# Fitting a nanobody to a DUF2141 protein

How can a binder cover exposed hydrophobic side chains while satisfying the backbone groups and charges around them? That is the problem posed by this loop-rich site on a DUF2141 domain-containing protein from Salinimicrobium. Every structure and outcome here is computed, not measured in a laboratory.

Target sequence: MKNLIYLAFLFLSLGSQAQSADLSVEVSNVSGTKGIVIFSLFNKKNFMGPSPLSSLRAKIKDGLASASFKDLKPGEYGVIALHDKNENGKMDYSVQGMPLEDYGVSNNTLTFGPPQWEDAAFIIESKDKELKIRF

Starting nanobody: EVQLVESGGGLVQAGGSLRLSCAASGRTFSTFLMGWFRQAPGKERTFVARISSKGGRTYYADSVKGRFTISRDNAKNTVYLQMNSLKPEDTAIYYCAAMGRDSSGNKIDYWGQGTQVTVSS

Co-folded model of the target and the binder:
Amino acid sequence: MKNLIYLAFLFLSLGSQAQSADLSVEVSNVSGTKGIVIFSLFNKKNFMGPSPLSSLRAKIKDGLASASFKDLKPGEYGVIALHDKNENGKMDYSVQGMPLEDYGVSNNTLTFGPPQWEDAAFIIESKDKELKIRF
Amino acid sequence: EVQLVESGGGLVQAGGSLRLSCAASGRTFSTFLMGWFRQAPGKERTFVARISSKGGRTYYADSVKGRFTISRDNAKNTVYLQMNSLKPEDTAIYYCAAMGRDSSGNKIDYWGQGTQVTVSS
């Protein structure tokens, strides 16, 4: 009789990978060809503040602008996409107090007035993520 | 197409209360973000309050927080603005607004004609 030896594989993940994921972002409804799209990445603490975690500039081609945030650690994030038509790096407002430039948030939540964190928040884990943001 | 009609405006003494109503007709009301804006004489139109399509999330301008309450009744296709502790600086034309997305995902919005609120001291 041959004895079957069960190999108990004890996996020690001593070299466990730092979990990270890439975040692809795009806007496909950019109107016109002037300016650029700015994608700004935030956490809750700095949401809509002066210092996002990262910002990426994207050229507009055929109504589309896209970028990729690389090597994000697991956590909660929010993205604001802004069509910066005059390339001043900030949102311009009308005399009515409405944004003059198109913007969108992750999750595509509709807003009147300033976006809030809960409008934009999403989770990054170990898997790459794609956001299709609409202006 | 959606049409929005405000009502409930009028003259009120400082410290008083008013309740504005906005009746919506047309498309499914329950899919729209609803909001109130106001325009004081000689000033730009400004955001006052908004309420999510299901009514669970609200947001207010700092100048009205704690005094105004937005609510909605999706069965009646109506959004409300309860205005308490009114001040002369609340005097404005108040506009109801609705926002949604079309089948292509583009933002669309609708605006009412406005209702006058005058707060006297």
């Amino acid at each position: 009789m041959k004895n079957l030896i069960y190999l108990a594989f004890l996996f020690l993940s001593l070299g466990s990978q730092a979990q990270s994921a890439d975040l692809s972002v795009e806007v496909s409804n950019v109107s016109g060809t002037k300016g650029i799209v700015i994608f700004s990445l935030f956490n809750k603490k700095n949401f809509m503040g002066p210092s996002p975690l990262s910002s990426l500039r994207a050229k507009i081609k055929d109504g589309l602008a896209s970028a990729s945030f690389k090597d994000l650690k697991p956590g909660e994030y929010g993205v604001i996409a802004l069509h910066d038509k005059n390339e001043n790096g900030k949102m311009d407002y009308s005399v009515q107090g409405m944004p003059l430039e198109d913007y969108g948030v992750s999750n595509n939540t509709l807003t009147f007035g300033p976006p809030q964190w809960e409008d934009a928040a999403f989770i990054i884990e170990s898997k790459d993520k794609e956001l299709k943001i609409r202006f | 197409e959606v049409q929005l009609v405000e009502s409930g405006g009028g003259l009120v003494q400082a410290g008083g209360s008013l309740r504005l109503s906005c009746a919506a007709s047309g498309r499914t009301f329950s899919t729209f973000l609803m909001g109130w804006f106001r325009q004081a004489p000689g000033k730009e139109r400004t955001f006052v309050a908004r309420i999510s399509s299901k009514g669970g999330r609200t947001y207010y301008a700092d100048s009205v927080k704690g005094r105004f309450t937005i609510s909605r009744d999706n069965a009646k296709n109506t959004v409300y603005l309860q205005m308490n502790s009114l001040k002369p600086e609340d005097t404005a034309i108040y506009y109801c607004a609705a926002m949604g997305r079309d089948s292509s995902g583009n933002k669309i919005d609708y605006w009412g004609q406005g209702t006058q609120v005058t707060v006297s001291s």

Numbering runs sequentially along each chain rather than following an antibody scheme. Each round makes substitutions in the working design, the best binder so far.

## 1. Positions 97 and 101

In CDR3, Ala97 packs against target Phe112, while Arg101 touches target Leu110 and lies near the like-charged target Arg134. What does p.Ala97Asp/p.Arg101Gln do?

Prediction: The modelled interface deteriorates sharply, and no reliable pose emerges. Burying a carboxylate against an aromatic ring is probably costly, but the substitutions cannot be judged separately.

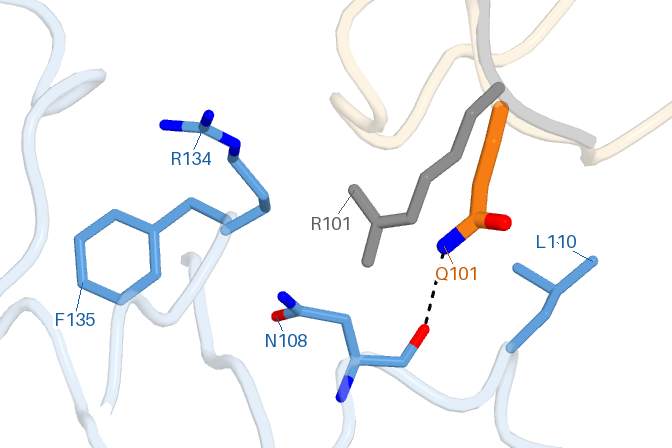
The p.Arg101Gln site near target Asn108, Leu110, Arg134 and Phe135, with the old side chain gray, the new one orange and target residues blue. In every panel, a dashed line is a polar contact in that particular model; the description keeps to bonds found in a majority of the models.

## 2. Position 109

Asp109 in CDR3 makes no consistent target contact. How does p.Asp109Thr fare?

Prediction: It outperforms in silico and becomes the working design. Thr109 packs against target Phe112, although framework contacts with target Val95, Gln96 and Met98 disappear. A neutral, methyl-bearing side chain likely suits the ring better than a charge.

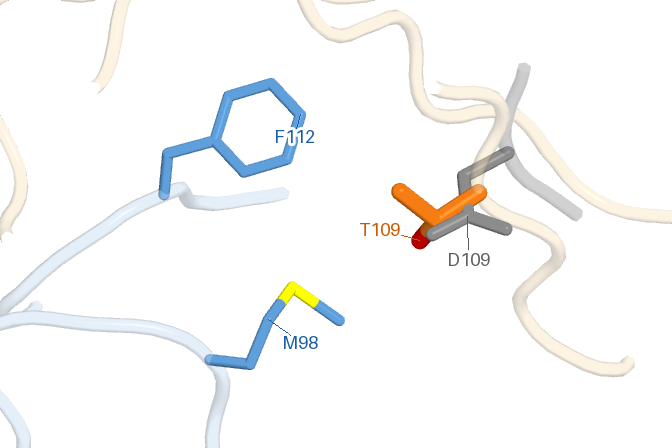
The p.Asp109Thr substitution with target Met98 and Phe112.

## 3. Positions 50, 105 and 106

Arg50 in CDR2 packs against target Thr111 and Phe112, hydrogen-bonds to the backbone of target Phe112 and Pro114, and forms a salt bridge with target Asp119. In CDR3, Gly105 grazes target Asn29 and Arg134, and Asn106 hydrogen-bonds to that asparagine. What follows from p.Arg50Gly/p.Gly105Arg/p.Asn106Tyr?

Prediction: Predicted binding is weaker, so the set is dropped. Arg105 and Tyr106 both bond to the backbone of target Asn29, and the tyrosine also reaches target Ser31, Asp102 and Phe135. Gly50 holds nothing, a loss that may outweigh those gains.

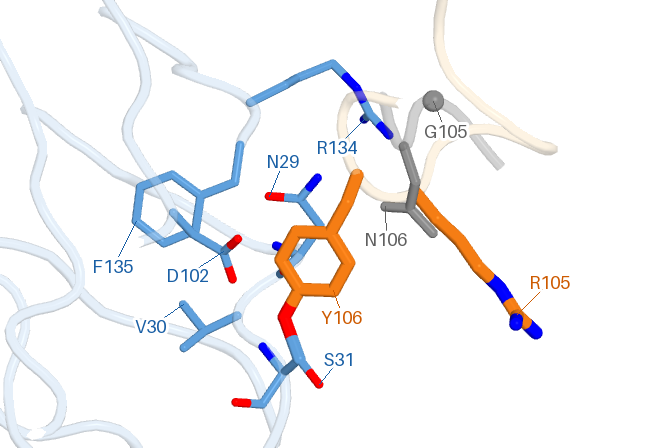
The p.Gly105Arg/p.Asn106Tyr substitutions with target Asn29, Ser31, Asp102, Arg134 and Phe135.

## 4. Position 101

Arg101 rests on target Leu110, near target Arg134. What is the effect of p.Arg101Lys?

Prediction: The calculation disfavors it, and arginine stays. Lysine still touches target Leu110, but binder Ser104 loses its backbone hydrogen bond to target Arg134. Since the charge is unchanged, arginine's shape or bonding pattern may help position the loop.

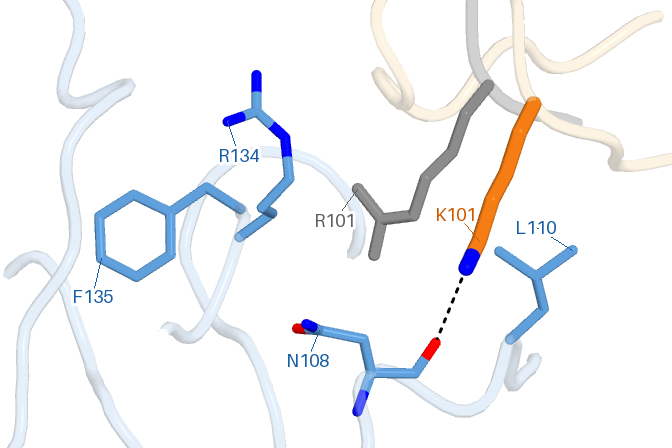
The p.Arg101Lys substitution with target Asn108, Leu110, Arg134 and Phe135.

## 5. Positions 50, 59 and 105

Arg50 bonds to the target backbone and target Asp119, Tyr59 in CDR2 packs and hydrogen-bonds with target Gln116, and Gly105 skims target Asn29 and Arg134. How does p.Arg50Glu/p.Tyr59Glu/p.Gly105Thr compare?

Prediction: The modelled interface is about as good, and the working design stands. Glu50 loses the salt bridge but keeps its packing and bonds to the backbone of target Phe112 and Gly113. Glu59 only brushes target Gln116, while Thr105 packs and hydrogen-bonds with target Arg134. Gains and losses may cancel.

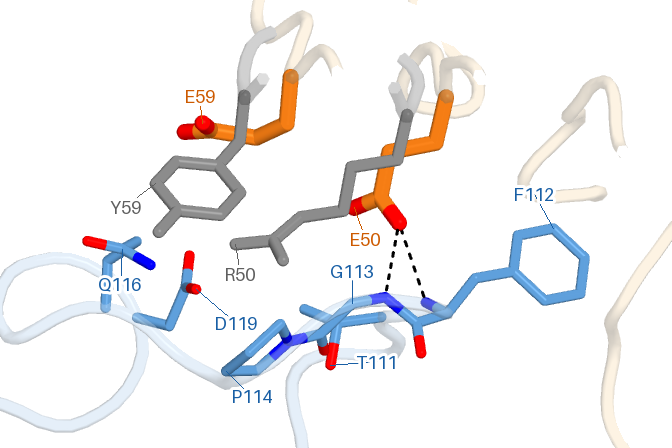
The p.Arg50Glu/p.Tyr59Glu substitutions with target Thr111 through Pro114, Gln116 and Asp119.

## 6. Position 57

Arg57 in CDR2 lies against target Glu118 and forms a salt bridge with target Asp119. What happens with p.Arg57Ser?

Prediction: Predicted binding is essentially unchanged, and Arg57 is retained. Serine makes no lasting contact, suggesting that this salt bridge adds little, perhaps because water competes for the charges.

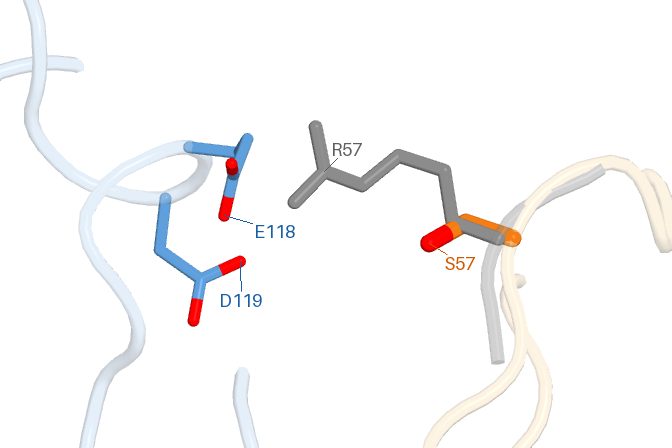
The p.Arg57Ser substitution with target Glu118 and Asp119.

## 7. Position 50

Arg50 combines packing on target Thr111 and Phe112 with backbone bonds and a salt bridge. Where does p.Arg50Leu lead?

Prediction: It underperforms badly in silico and is discarded. Leucine still touches target Phe112, but the pose shifts, and binder Leu33 and Phe37 lose that ring. Considering the glycine and glutamate variants too, hydrogen bonding to the target backbone seems more important here than positive charge.

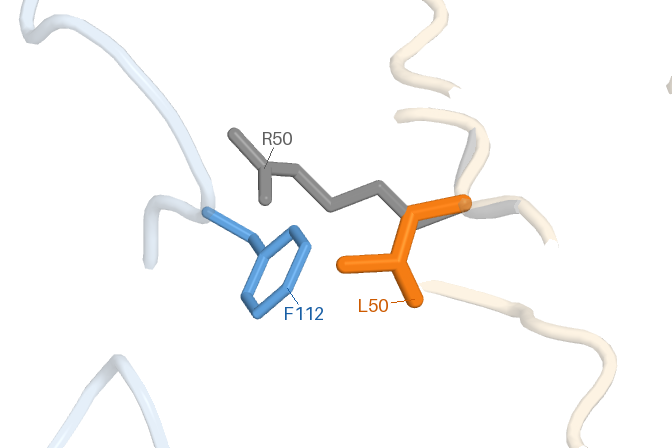
The p.Arg50Leu substitution with target Phe112, the old binder superimposed on the new pose.

## 8. Position 107

Lys107 in CDR3 packs against target Leu110 and Phe135 and hydrogen-bonds to the backbone of target Tyr103. What does p.Lys107Trp bring?

Prediction: This is expected to be a much weaker binder, so lysine stays. No dependable pose is found. A bulky indole probably cannot replace a slender chain that passes hydrophobic neighbors to deliver an amine to the backbone.

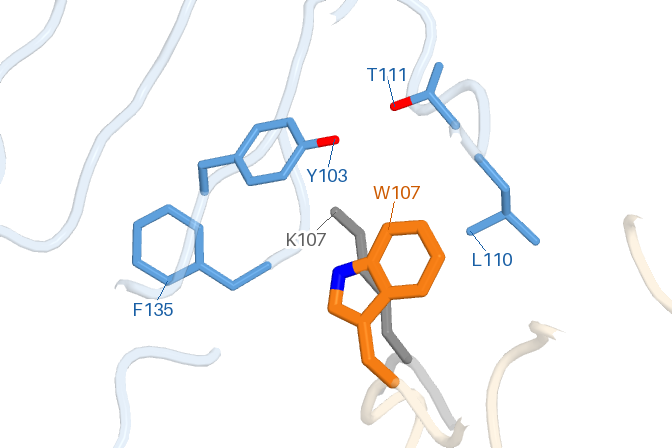
The p.Lys107Trp site with target Tyr103, Leu110, Thr111 and Phe135.

## 9. Positions 28 and 99

Thr28 in CDR1 has no regular target partner, while Met99 in CDR3 packs against target Leu110 and Phe112. How does p.Thr28Ser/p.Met99Arg perform?

Prediction: The modelled interface improves, and both substitutions carry forward. Arg99 preserves the packing and adds a hydrogen bond to the backbone of target Thr111. Ser28 makes no steady contact, so arginine is the likelier contributor, though it is not tested alone.

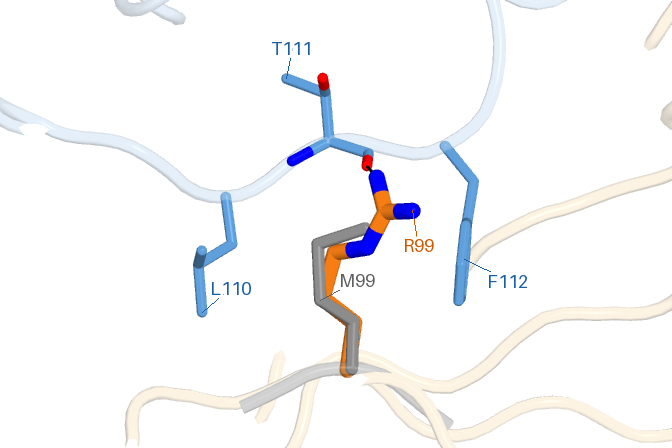
The p.Met99Arg substitution with target Leu110, Thr111 and Phe112.

## 10. Positions 33 and 57

Leu33 in CDR1 covers target Leu110, Thr111 and Phe112, and Arg57 pairs with target Asp119. What comes of p.Leu33Gln/p.Arg57Ser?

Prediction: The pair is strongly disfavored by the calculation and set aside. Gln33 bonds to the backbone of target Phe112 but loses target Leu110, and binder Arg99 and Ser104 lose hydrogen bonds. Ser57 merely grazes target Glu118. Because serine alone is neutral in round 6, the loss of hydrophobic leucine is the likelier cause.

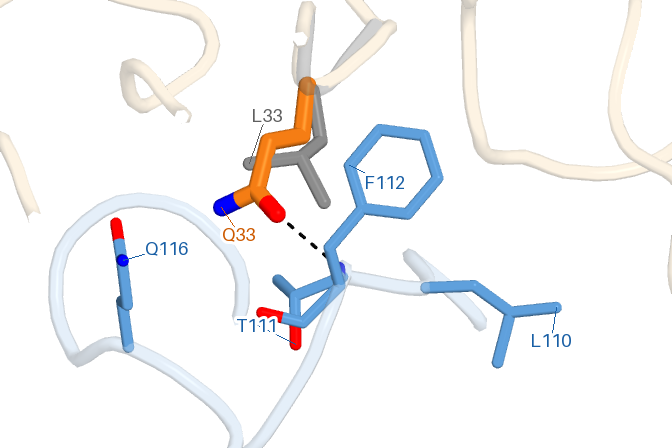
The p.Leu33Gln substitution with target Leu110, Thr111, Phe112 and Gln116, the old binder superimposed on the new pose.

## 11. Position 99

Arg99 lies against target Leu110 and Phe112 and bonds to the backbone of target Thr111. How does p.Arg99Ile compare?

Prediction: Predicted binding is weaker, and Arg99 remains. Isoleucine keeps the packing but cannot make the hydrogen bond, and binder Thr109 loses target Phe112. As with methionine, packing alone appears to offer less than packing with a polar tip.

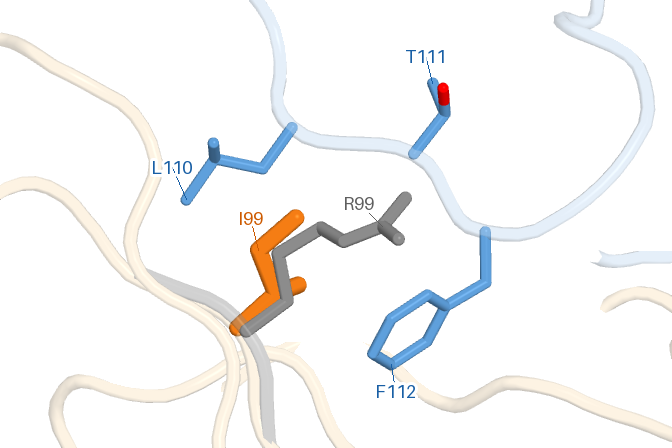
The p.Arg99Ile substitution with target Leu110, Thr111 and Phe112.

## 12. Position 31

Thr31 in CDR1 has no persistent target contact. What does p.Thr31Glu do?

Prediction: It performs about equally in silico and is not adopted. Glutamate finds no partner either, which probably explains the indifference.

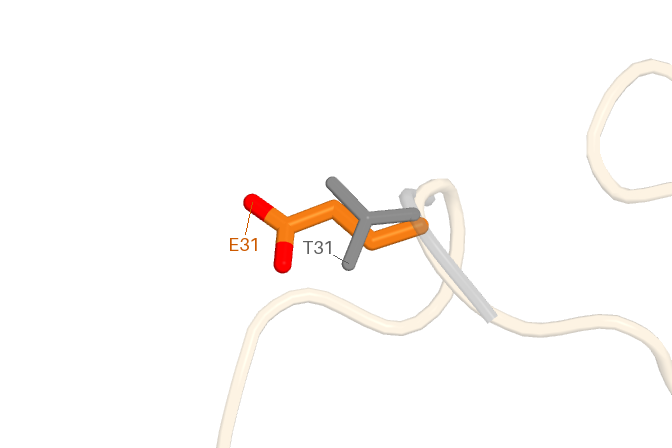
The p.Thr31Glu substitution, with no target residue near enough to draw.

## 13. Positions 55, 100 and 108

Gly55 in CDR2 and Ile108 in CDR3 lack steady target contacts, while Gly100 in CDR3 grazes target Leu110. What follows from p.Gly55Asp/p.Gly100Arg/p.Ile108Val?

Prediction: The calculation favors this set, which becomes the working design. The new side chains engage the target no more than the old, but binder Arg57 now hydrogen-bonds to target Gln116, and binder Arg101 to the backbone of target Arg134. The benefit may come indirectly from loop shape, and no single substitution can be credited.

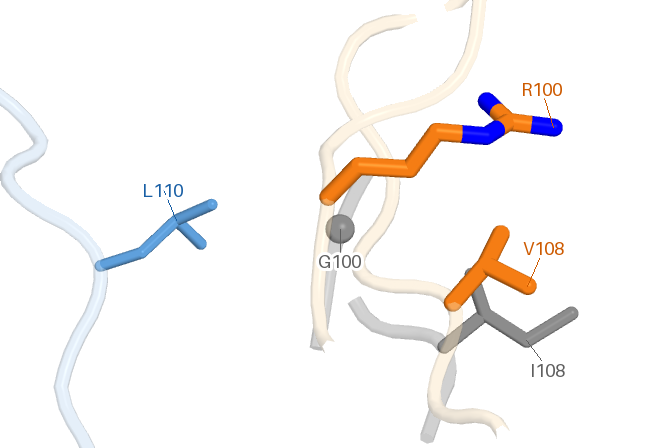
The p.Gly100Arg/p.Ile108Val substitutions with target Leu110.

## 14. Position 31

Thr31 still has no steady hold on the target. What is the effect of p.Thr31Lys?

Prediction: The modelled interface is about the same, so threonine stays. Lysine also goes unpartnered, suggesting that this position tolerates either charge.

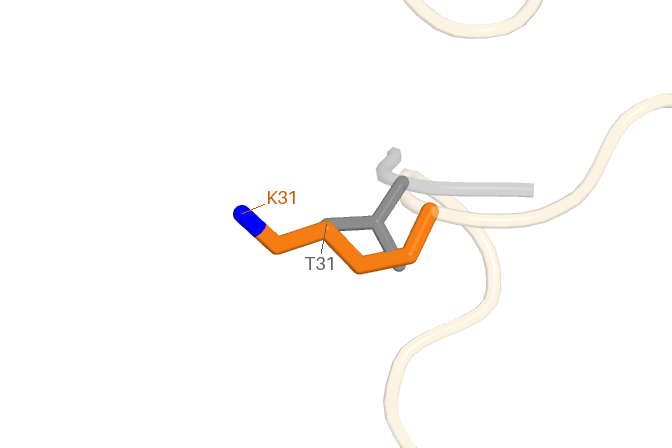
The p.Thr31Lys substitution, with no target residue near enough to draw.

## 15. Position 59

Tyr59 now packs against target Pro114 and Gln116. How does p.Tyr59Arg fare?

Prediction: This is expected to be a weaker binder, and tyrosine is kept. Arg59 gains a hydrogen bond to target Gln116 and a salt bridge with target Glu118, but loses target Pro114. Binder Arg50 loses its bonds to the target backbone, and binder Arg57 its bond to target Gln116. Clustering arginines may disturb these neighbors.

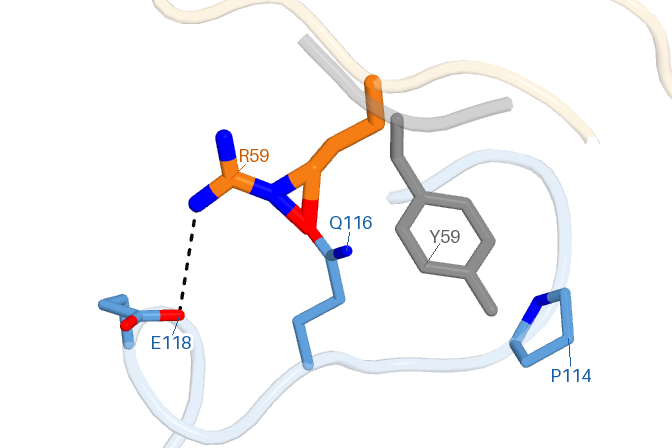
The p.Tyr59Arg substitution with target Pro114, Gln116 and Glu118.

## What this target wants from a binder

The best design is the one from round 13, carrying p.Thr28Ser/p.Gly55Asp/p.Met99Arg/p.Gly100Arg/p.Ile108Val/p.Asp109Thr. It far outperforms the starting nanobody in silico, although confidence in its modelled interface is only moderate.

Final nanobody: EVQLVESGGGLVQAGGSLRLSCAASGRSFSTFLMGWFRQAPGKERTFVARISSKDGRTYYADSVKGRFTISRDNAKNTVYLQMNSLKPEDTAIYYCAARRRDSSGNKVTYWGQGTQVTVSS

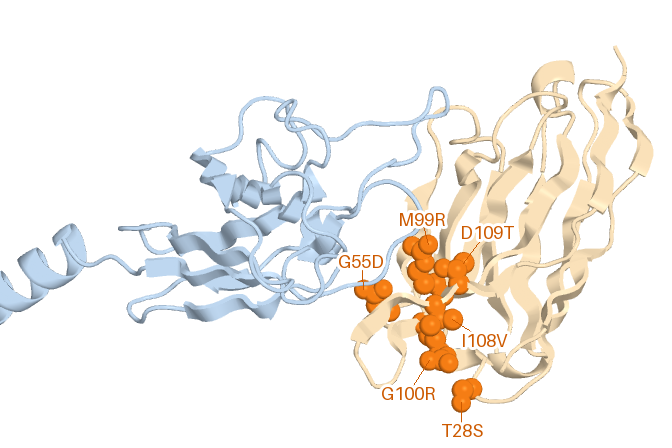
The final complex, with the target pale blue, the binder pale orange and side chains that differ from the start as orange spheres.

The predictions favor surrounding target Phe112 with hydrophobic or small neutral side chains: binder Leu33, Phe37, Phe47, Ala97 and Thr109. At binder positions 50, 99 and 107, they favor long side chains that pack along their length and end in a hydrogen bond to the target backbone. Arginine is preferred to lysine at binder position 101, and tyrosine to arginine at 59. Binder position 31 tolerates either charge, and the salt bridge from 57 appears dispensable.

The calculations argue against purely hydrophobic side chains at binder positions 50 and 99 and a bulky ring at 107. Less certainly, they disfavor a polar residue at 33 and aspartate at 97. Above all, they discourage gaining a salt bridge at the expense of bonds to the target backbone.